Lecture notes: what a small lysine-rich target asks of an antibody, edit by edit

The target is a DUF2769 domain-containing protein from Candidatus Bathyarchaeota, and the binder is an antibody Fv, a heavy-chain and a light-chain variable domain. Every structure and every outcome below is a computed prediction; nothing here has been measured in an assay.

Target sequence: MTTNKINKSLCICPTCPTYNECAKDNEELLYCVSGRSITCITKESGCICPACKIAENLGLTKDYFCVYGTEKKQRGLK
Starting binder, heavy chain then light chain: VH: EVQLVQSGAEVKKPGESLKISCKGSGYSFTDSLIGWVRQMPGKGLEWMGIIDPDDSDTRYSPSFQGQVTISADKSISTAYLQWSSLKASDTAMYYCARWDLWSHSFDFWGQGTLVTVSS VL: DIQMTQSPSSLSASVGDRVTITCRASQSVYKILNWYQQKPGKAPKLLIYAGSKLQSGVPSRFSGSGSGTDFTLTISSLQPEDFATYYCQQALGESYTFGQGTKVEVK

The two are predicted to dock like this:
Amino acid sequence: MTTNKINKSLCICPTCPTYNECAKDNEELLYCVSGRSITCITKESGCICPACKIAENLGLTKDYFCVYGTEKKQRGLK
Amino acid sequence: EVQLVQSGAEVKKPGESLKISCKGSGYSFTDSLIGWVRQMPGKGLEWMGIIDPDDSDTRYSPSFQGQVTISADKSISTAYLQWSSLKASDTAMYYCARWDLWSHSFDFWGQGTLVTVSS
Amino acid sequence: DIQMTQSPSSLSASVGDRVTITCRASQSVYKILNWYQQKPGKAPKLLIYAGSKLQSGVPSRFSGSGSGTDFTLTISSLQPEDFATYYCQQALGESYTFGQGTKVEVK
């Protein structure tokens, strides 16, 4: 599977209200691509995914990727 | 300690080429990005572009697209800014700065390289 | 592009003063707003990121507040080393835009 190049500087996850110190200490990023936080983020506290340029460039329409996983996972796609 | 050390000041004539450098130390160079910022004499800060030194993925400000080239050589922990043909209006201080992914900001800056372009 | 406007362009203050600098974005940048300090002849230095988070090593007299379009940098009690120019920066969009700067001068 060829992975499309993602410009990491566009990732705004660390500035999100739902992003916490656990996620920062574990250097978590790019939830919309890599999937949900496994250990650090368990609840919604506000979401800025609609403002994310990476999500926009990928055509994503869901949010809270850090809690619920990628758009594909959230839509139930295989 | 994190350090970004830039190449020395340059005095050039219009039409000459130039490549200035920014060497990072005290951190894993490929774990962060490097941005370039221009400051014209007496003026504010202008973001020029940013490079991921791991794969050379580069993004430019529209004002600078096609005007400069940003590159990196990760084997020597160095990023570059270059012009193929300098103009007098390129006279400025040029900073490199580390883009930290987890603060989403330029958290460490080089000392600057003064470029003077005059006849 | 997202335009950033700082107010005031300059101000005069004395040691001990409370200093407030504002930054306004042309559209919401949520909390994706950084503050930098630049002393004459020196490189900029990060003070505040994500609107209000204090960078390591920065004195607690510096604080940031705001979200959306209106942001404030406050110096609770100005010190001699705080005479400098301050810049806000949005980093939401594809172009990272700085404000034009606010120069804090000795009165």
């Amino acid at each position: 599977m060829t992975t499309n190049k993602i410009n990491k500087s566009l990732c705004i996850c660390p500035t999100c209200p739902t992003y916490n110190e656990c996620a920062k200490d574990n250097e978590e990023l790019l939830y919309c691509v890599s999937g949900r936080s496994i250990t650090c983020i368990t609840k919604e506290s506000g979401c800025i995914c609609p403002a994310c340029k990476i999500a926009e460039n990928l055509g994503l329409t869901k949010d809270y990727f850090c809690v619920y996983g990628t758009e594909k996972k959230q839509r139930g796609l295989k | 300690e994190v350090q970004l050390v830039q190449s020395g000041a340059e005095v050039k004539k219009p039409g000459e080429s130039l490549k200035i450098s920014c060497k990072g130390s005290g951190y894993s160079f490929t774990d962060s990005l490097i941005g370039w910022v221009r400051q014209m004499p007496g003026k504010g800060l202008e973001w020029m572009g940013i490079i991921d030194p791991d794969d050379s993925d580069t993004r430019y400000s529209p004002s600078f697209q096609g005007q400069v080239t940003i590159s990196a050589d990760k084997s020597i922990s160095t990023a570059y800014l270059q012009w193929s043909s300098l103009k007098a209006s390129d006279t400025a201080m040029y900073y490199c700065a580390r883009w930290d992914l987890w603060s989403h900001s330029f958290d460490f800056w080089g000392q600057g390289t003064l470029v003077t372009v005059s006849s | 592009d997202i335009q950033m406007t700082q107010s005031p362009s300059s101000l005069s203050a004395s040691v001990g003063d409370r200093v407030t600098i504002t930054c306004r974005a042309s559209q919401s940048v949520y909390k994706i707003l950084n503050w930098y300090q630049q002393k004459p002849g020196k490189a900029p230095k990060l003070l505040i990121y994500a609107g209000s988070k204090l960078q390591s090593g920065v004195p607690s007299r510096f604080s940031g507040s705001g979200s959306g379009t209106d942001f404030t940098l406050t110096i609770s009690s100005l010190q001699p080393e705080d005479f400098a120019t301050y810049y806000c920066q949005q980093a939401l969009g594809e172009s990272y835009t700085f404000g034009q700067g606010t120069k804090v001068e000795v009165k």

Residues are numbered sequentially along each chain. The starting design sits on target helices and loops, with both chains in contact. Heavy-chain D52 and D57, in CDR-H2, form salt bridges with target K8 and K5. Heavy-chain W102 and H104, in CDR-H3, reach target E27 and C11. Light-chain Y30 and I32, in CDR-L1, cover target I48, A51, I12 and T15. Each candidate below is compared with the reference, the best design at that point, and edits are carried forward only when a candidate replaces it.

The first candidate carries heavy-chain R59→T/light-chain A50→T. In the reference, heavy-chain R59 in CDR-H2 hydrogen-bonds to target S9 and packs on target L10, while light-chain A50 in CDR-L2 only grazes target T15. The R59→T/A50→T variant is thought to leave this binder less able to bind the target. Light-chain T50 now packs on target T15, but heavy-chain T59 has just a light contact with target N7. Threonine is probably too short to replace arginine's contacts. The reference stays.

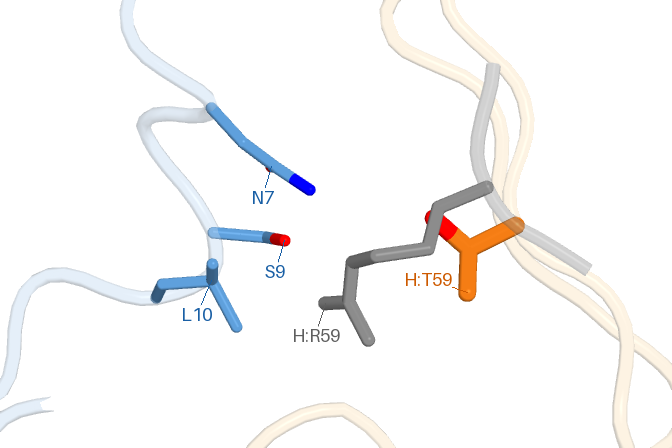
Close-up of heavy-chain R59→T, old side chain gray and new one orange, with target N7, S9 and L10 in blue. Here and below, any dashes link polar atoms that lie close in one sampled model; the text goes by what most predictions agree on, which may be fewer bonds.

The next candidate combines heavy-chain W102→Y/H104→K/light-chain A91→S. Heavy-chain W102 packs on target E27 and L29 and hydrogen-bonds to the backbone of E27. Heavy-chain H104 hydrogen-bonds to the backbone of target C11 and packs on I12 and T15. Light-chain A91, in CDR-L3, lies lightly against target I12. In comparison to the reference, the binder carrying W102→Y/H104→K/A91→S shows a large predicted loss of affinity for the target. The model cannot place it reliably, so there are no new contacts to read, and the three edits cannot be separated. The reference stays.

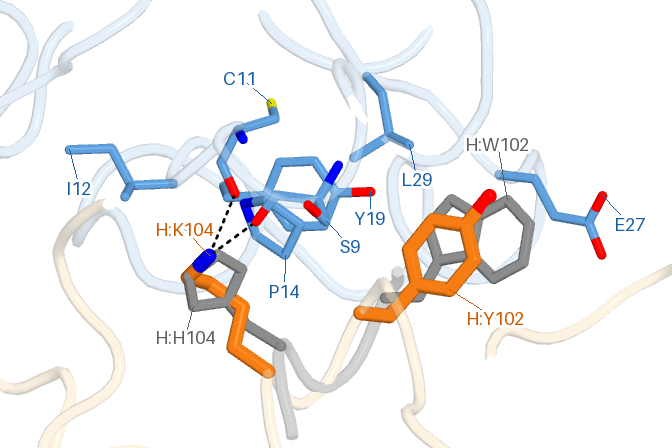
Close-up of heavy-chain W102→Y and H104→K with target S9, C11, I12, P14, Y19, E27 and L29.

Now take heavy-chain L33→F/H104→P. Heavy-chain L33, in CDR-H1, packs on target S9; H104 has the C11, I12 and T15 contacts just described. Scoring L33→F/H104→P suggests much poorer binding to the target. Again no trustworthy placement emerges. One plausible reason is that proline, with no polar side-chain group, cannot make histidine's hydrogen bond, though L33→F may share the blame. The reference stays.

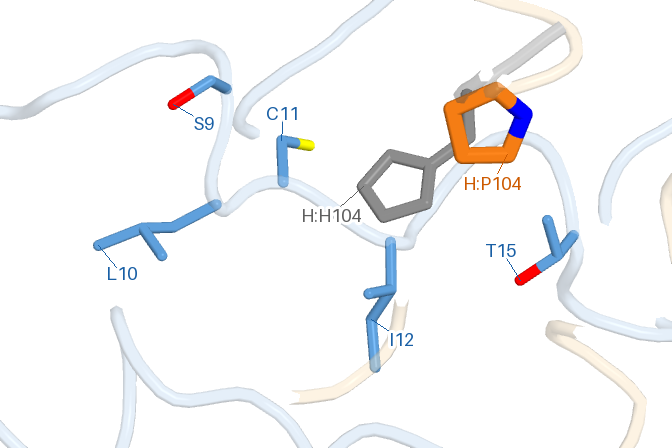
Close-up of heavy-chain H104→P with target S9, L10, C11, I12 and T15.

The following candidate has heavy-chain D57→T/light-chain I32→P. Heavy-chain D57 packs on target K5, forms a salt bridge with it and hydrogen-bonds to target N7. Light-chain I32 packs on target I12 and T15. For the D57→T/I32→P variant, the interface with the target is predicted to bind better. Light-chain P32 keeps both contacts, and heavy-chain T57 packs on target I6. Elsewhere, the backbone of heavy-chain T30 hydrogen-bonds to target K5, and heavy-chain L33 packs on K5 and I6. The salt bridge from heavy-chain D52 to target K8 is lost, as is light-chain Y30's packing on I48. The gain may come from extra contact around I6, but the pair was tested together. Both edits carry forward.

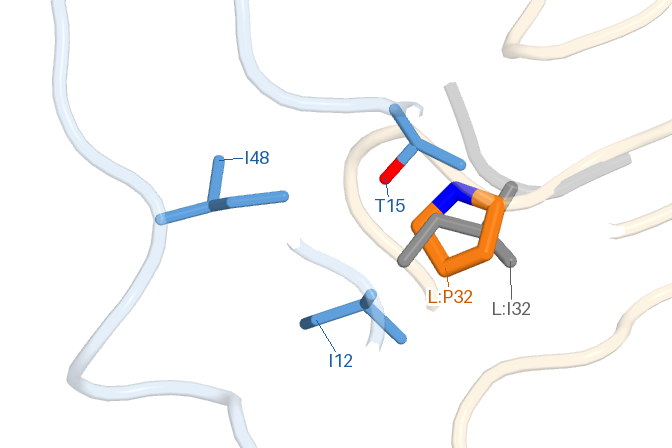
Close-up of light-chain I32→P with target I12, T15 and I48.

On this new reference comes heavy-chain R59→Q/light-chain Y49→L. Heavy-chain R59 now hydrogen-bonds to target S9 and to the backbone of target I6. Light-chain Y49, a framework residue, hydrogen-bonds to target K24. It seems that the R59→Q/Y49→L variant binds the target much less strongly than the reference, as far as the model can tell. Heavy-chain Q59 packs on I6 without either hydrogen bond, and light-chain L49 finds no steady contact. Leucine is nonpolar, so it cannot replace tyrosine's hydrogen bond; which edit costs more is unclear. The reference stays.

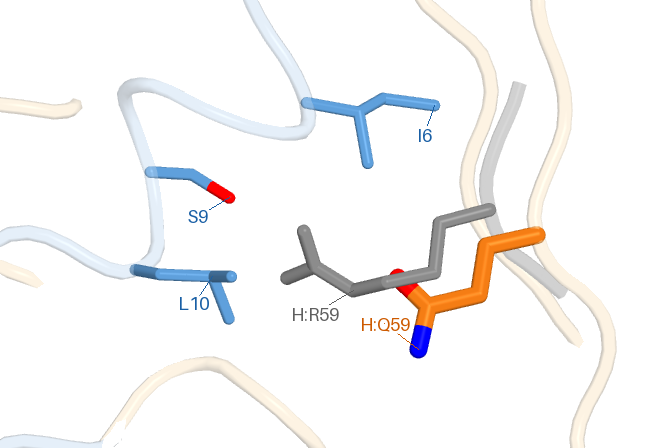
Close-up of heavy-chain R59→Q with target I6, S9 and L10.

Consider next heavy-chain S103→P/light-chain G93→S. Heavy-chain S103, in CDR-H3, lightly touches target P14 and K24, and light-chain G93, in CDR-L3, lightly touches target L10. The S103→P/G93→S variant is thought to leave this binder much less able to bind the target. The predicted complex is too uncertain to show new contacts. The old contacts are slight and do not explain so large a drop; proline's rigidity may disturb the loop, but that is only an inference. The reference stays.

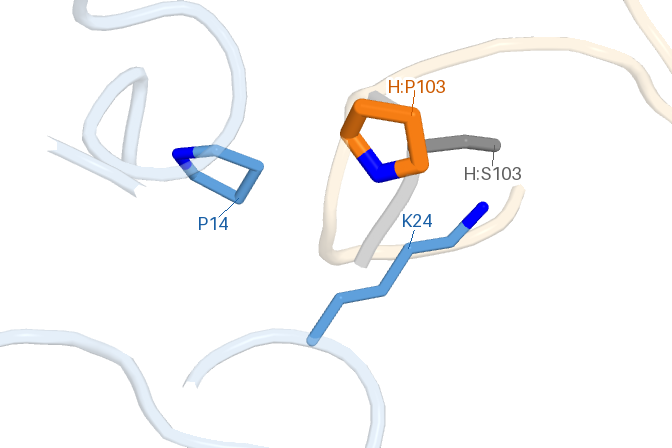
Close-up of heavy-chain S103→P, laid onto the earlier design's pose, with target P14 and K24.

Another candidate pairs heavy-chain W102→Y/light-chain K31→G. Heavy-chain W102 packs on target E27 and L29 and hydrogen-bonds to the backbone of E27. Light-chain K31, in CDR-L1, packs on target T15, P17 and I48. In comparison to the reference, the binder carrying W102→Y/K31→G shows a predicted gain in affinity for the target. Heavy-chain Y102 keeps the packing but not the hydrogen bond, and light-chain G31 only brushes T15 and I48. Light-chain Y30 packs on I48 again. Tyrosine's aromatic ring probably preserves the E27 and L29 contact, but the contacts do not show where the gain arises. Both edits carry forward.

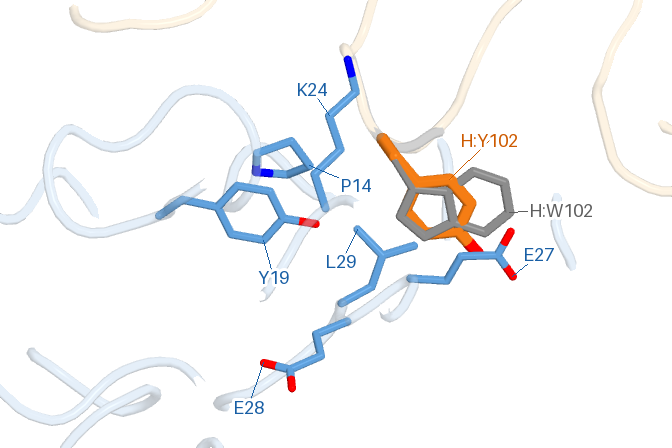
Close-up of heavy-chain W102→Y with target P14, Y19, K24, E27, E28 and L29.

Then comes heavy-chain L101→A/light-chain E94→L. Heavy-chain L101, in CDR-H3, packs on target K5, K8, S9 and L29, and light-chain E94, in CDR-L3, packs on target L10. Scoring L101→A/E94→L suggests much poorer binding to the target. No dependable pose is found. Alanine is much smaller than leucine and probably cannot fill the same space among four target residues, though the light-chain edit is not ruled out as a cause. The reference stays.

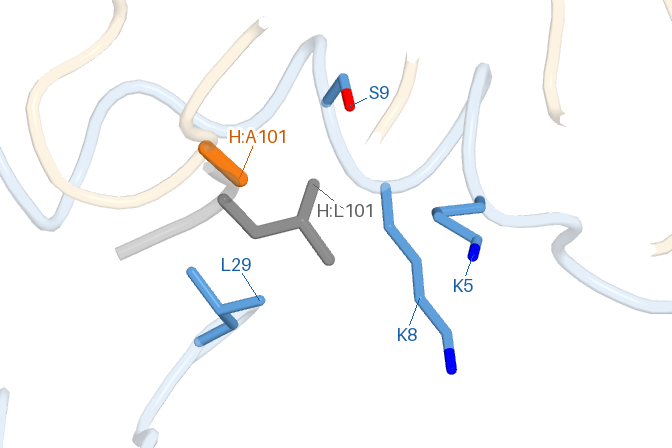
Close-up of heavy-chain L101→A with target K5, K8, S9 and L29.

The candidate after that has heavy-chain T30→Y/light-chain Y30→L. The backbone of heavy-chain T30 hydrogen-bonds to target K5, and light-chain Y30 packs on target I48 and A51. For the T30→Y/Y30→L variant, the interface with the target is predicted to bind no differently. Heavy-chain Y30 makes the same backbone hydrogen bond, and light-chain L30 packs on the same two residues. The likely reading is that I48 and A51 accept either nonpolar bulk or an aromatic ring. With no improvement, the reference stays.

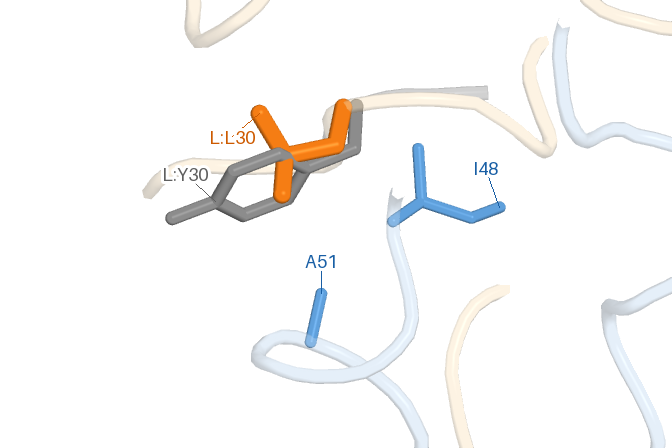
Close-up of light-chain Y30→L with target I48 and A51.

Next is heavy-chain H104→V/light-chain K53→W/L92→V. Heavy-chain H104 still bonds to the backbone of target C11 and packs on I12 and T15. Light-chain K53, in CDR-L2, lightly touches target P14, C16 and Y19, while light-chain L92, in CDR-L3, packs on I12 and A51. It seems that the H104→V/K53→W/L92→V variant binds the target much less strongly than the reference, by this prediction. The model offers no pose worth reading. Valine cannot hydrogen-bond through its side chain, which may matter at 104, but three edits moved together. The reference stays.

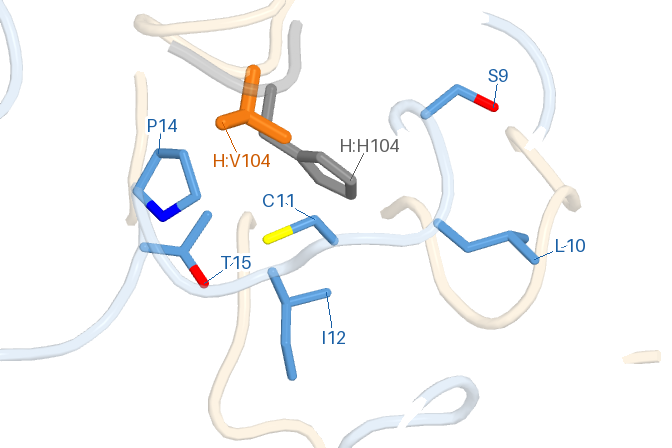
Close-up of heavy-chain H104→V, laid onto the earlier design's pose, with target S9, L10, C11, I12, P14 and T15.

Heavy-chain Y102→F/H104→K follows. Heavy-chain Y102 packs on target E27 and L29, and H104 keeps its contacts with C11, I12 and T15. The Y102→F/H104→K variant is thought to leave this binder much less able to bind the target. Its placement is too doubtful for new contacts to be listed. H104→K has now appeared in two heavily weakened candidates, while W102→Y, its partner in the earlier one, sits in the reference. That points towards position 104, where lysine lacks histidine's aromatic ring, without proving it. The reference stays.

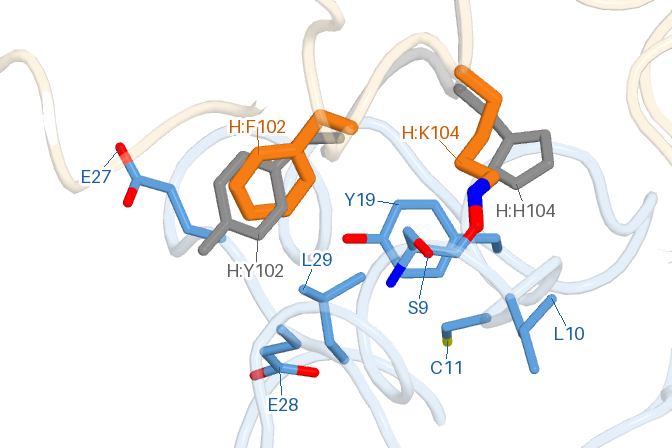
Close-up of heavy-chain Y102→F and H104→K with target S9, L10, C11, Y19, E27, E28 and L29.

A light-chain candidate carries P32→N/Y49→L/L92→A. Light-chain P32 packs on target I12 and T15, Y49 lightly touches E21 and K24, and L92 packs on I12 and A51. In comparison to the reference, the binder carrying P32→N/Y49→L/L92→A shows a large predicted loss of affinity for the target. Light-chain N32 keeps its packing and even adds a hydrogen bond to T15. Light-chain L49 has no steady contact, and A92 only skims I12. The smaller alanine probably gives up useful nonpolar contact, but its share of the loss is unknown. The reference stays.

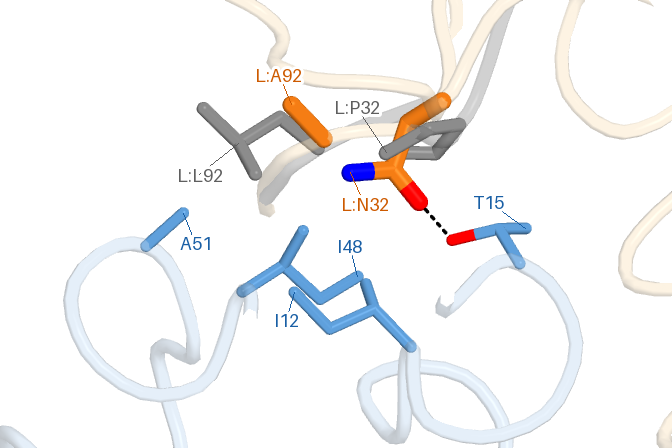
Close-up of light-chain P32→N and L92→A with target I12, T15, I48 and A51.

Turning to the heavy chain, the candidate is S32→R/L33→M/D55→G. Heavy-chain S32, in CDR-H1, lightly touches target K5; L33 packs on K5 and I6; D55, in CDR-H2, lightly touches N4. Scoring S32→R/L33→M/D55→G suggests poorer binding to the target. Heavy-chain R32 forms a salt bridge with target E27, a natural match of opposite charges. Yet M33 shifts its packing to K8 and S9, G55 has no steady contact, and heavy-chain T30, I50 and D52 lose contacts with K5 or I6. Those losses may outweigh the new salt bridge. The reference stays.

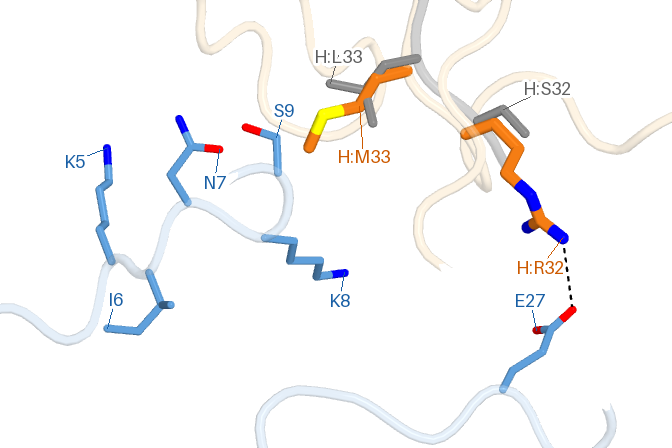
Close-up of heavy-chain L33→M and S32→R with target K5, I6, N7, K8, S9 and E27.

The next set is heavy-chain D100→Y/S103→T/light-chain S52→D. Heavy-chain D100, in CDR-H3, and light-chain S52, in CDR-L2, have no steady target contact; heavy-chain S103 lightly touches target P14 and K24. For the D100→Y/S103→T/S52→D variant, the interface with the target is predicted to bind better. Heavy-chain Y100 gains a faint contact with target E27, T103 touches what S103 touched, and light-chain D52 still has no steady contact. Removing a negative charge near E27 might help, but these small changes do not really explain the gain. All three edits carry forward.

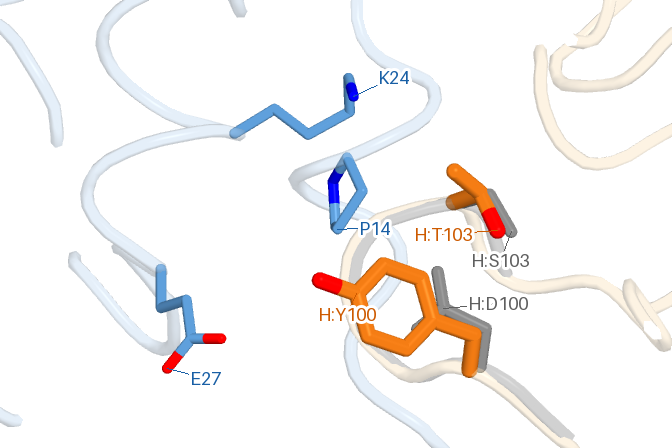
Close-up of heavy-chain S103→T and D100→Y with target P14, K24 and E27.

With that reference in place, consider heavy-chain R59→L/Y102→M. Heavy-chain R59 hydrogen-bonds to target S9 and the backbone of I6, while Y102 packs on E27 and L29. It seems that the R59→L/Y102→M variant binds the target much less strongly than the reference, on the model's evidence. Heavy-chain M102 keeps the same packing, but L59 has no steady contact. Leucine cannot form arginine's hydrogen bonds, a likely part of the loss. The reference stays.

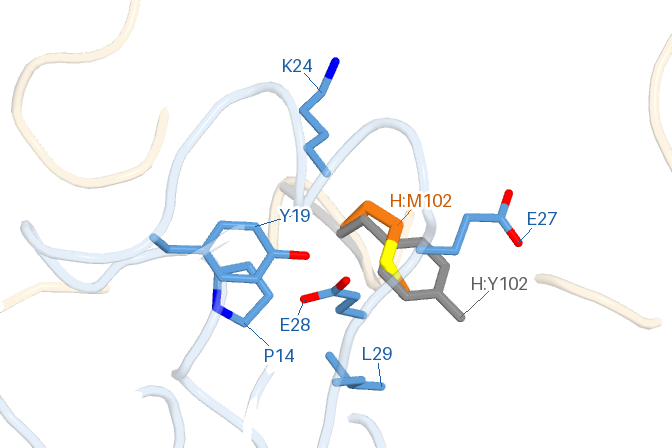
Close-up of heavy-chain Y102→M with target P14, Y19, K24, E27, E28 and L29.

Heavy-chain L33→V/light-chain P32→R comes next. Heavy-chain L33 packs on target K5, I6 and S9, and light-chain P32 on I12 and T15. The L33→V/P32→R variant is thought to leave this binder much less able to bind the target. Heavy-chain V33 loses S9, and light-chain R32 loses I12, although light-chain Y49 gains a hydrogen bond to E21. A charged arginine is probably a poor neighbour for nonpolar I12, but the smaller valine may also contribute. The reference stays.

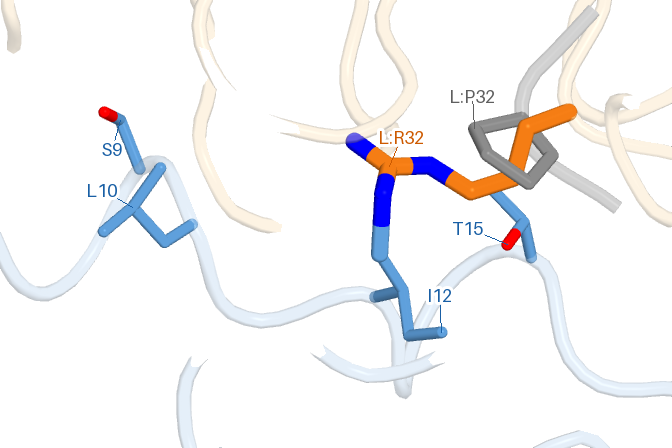
Close-up of light-chain P32→R with target S9, L10, I12 and T15.

The following pair is heavy-chain Y102→F/light-chain G93→W. Heavy-chain Y102 packs on target E27 and L29, and light-chain G93 lightly touches L10 and K53. In comparison to the reference, the binder carrying Y102→F/G93→W shows a large predicted loss of affinity for the target. Heavy-chain F102 keeps its packing and adds E28; light-chain W93 packs on K53 and E56. Heavy-chain L33 and R59, however, both lose contact with S9. Tryptophan's bulk may shift the binder, though the model does not isolate it from the other edit. The reference stays.

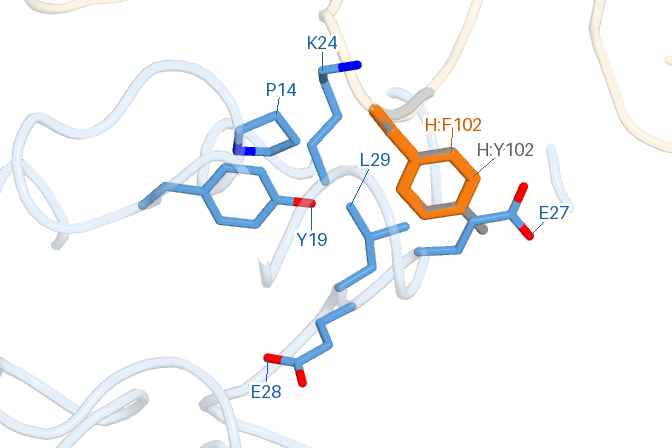
Close-up of heavy-chain Y102→F with target P14, Y19, K24, E27, E28 and L29.

Finally, take light-chain G31→S/A91→Y. Light-chain G31 lightly touches target T15 and I48, and A91 lightly touches I12. Scoring G31→S/A91→Y suggests much poorer binding to the target. Light-chain Y91 packs on and hydrogen-bonds to S9, but S31 has no steady contact. Heavy-chain L33 loses S9, I50 loses I6, and R59 loses its bond to the I6 backbone. Large tyrosine in place of small alanine may push these neighbours out of position. The reference stays.

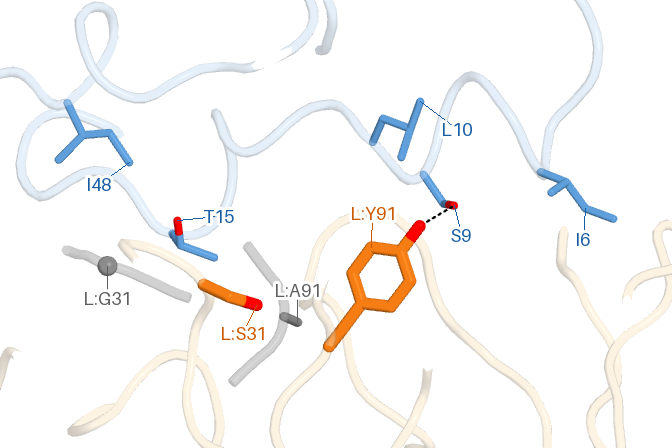
Close-up of light-chain A91→Y and G31→S with target I6, S9, L10, T15 and I48.

The best design overall is therefore the reference carrying heavy-chain D57→T/D100→Y/W102→Y/S103→T and light-chain K31→G/I32→P/S52→D. It is predicted to bind far better than the starting design.

Final binder, heavy chain then light chain: VH: EVQLVQSGAEVKKPGESLKISCKGSGYSFTDSLIGWVRQMPGKGLEWMGIIDPDDSTTRYSPSFQGQVTISADKSISTAYLQWSSLKASDTAMYYCARWYLYTHSFDFWGQGTLVTVSS VL: DIQMTQSPSSLSASVGDRVTITCRASQSVYGPLNWYQQKPGKAPKLLIYAGDKLQSGVPSRFSGSGSGTDFTLTISSLQPEDFATYYCQQALGESYTFGQGTKVEVK

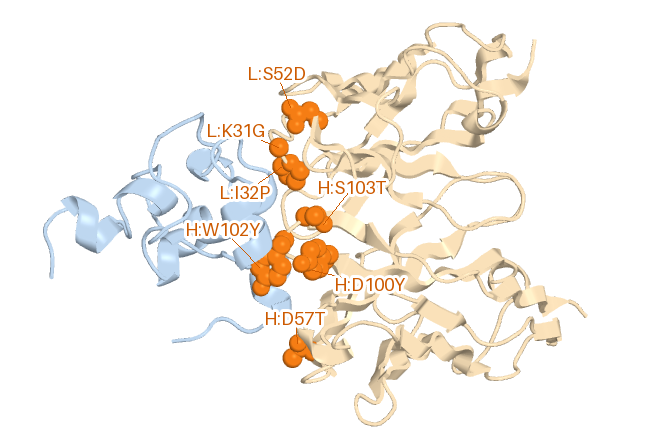
The whole final complex, target pale blue and binder pale orange, with side chains that differ from the start shown as orange spheres.

What does this target want from a binder? The predictions favor keeping histidine at heavy-chain 104, where it bonds to the backbone of target C11 and packs on I12 and T15; every candidate with lysine, proline or valine there falls far behind, always alongside other edits. They favor arginine at heavy-chain 59, bonded to S9 and the I6 backbone, since threonine, glutamine and leucine all appear in weaker candidates. Leucine at heavy-chain 33 and 101 suits the surface around K5, I6 and S9, and heavy-chain D52 offers a negative charge to K5. At heavy-chain 102, tyrosine is well supported, while phenylalanine and methionine keep its packing yet appear only in losing combinations.

On the light chain, the predictions favor compact, nonpolar proline at 32 against I12 and T15, leucine at 92 against I12 and A51, and either tyrosine or leucine at 30. Keeping tyrosine at 49 looks prudent, as both candidates with leucine there do much worse. It also seems wise to avoid changing small residues 91 and 93, and to avoid proline at heavy-chain 103, where threonine is accepted. Most of these lessons come from edits made together, so they are best held as guidance until single changes separate them.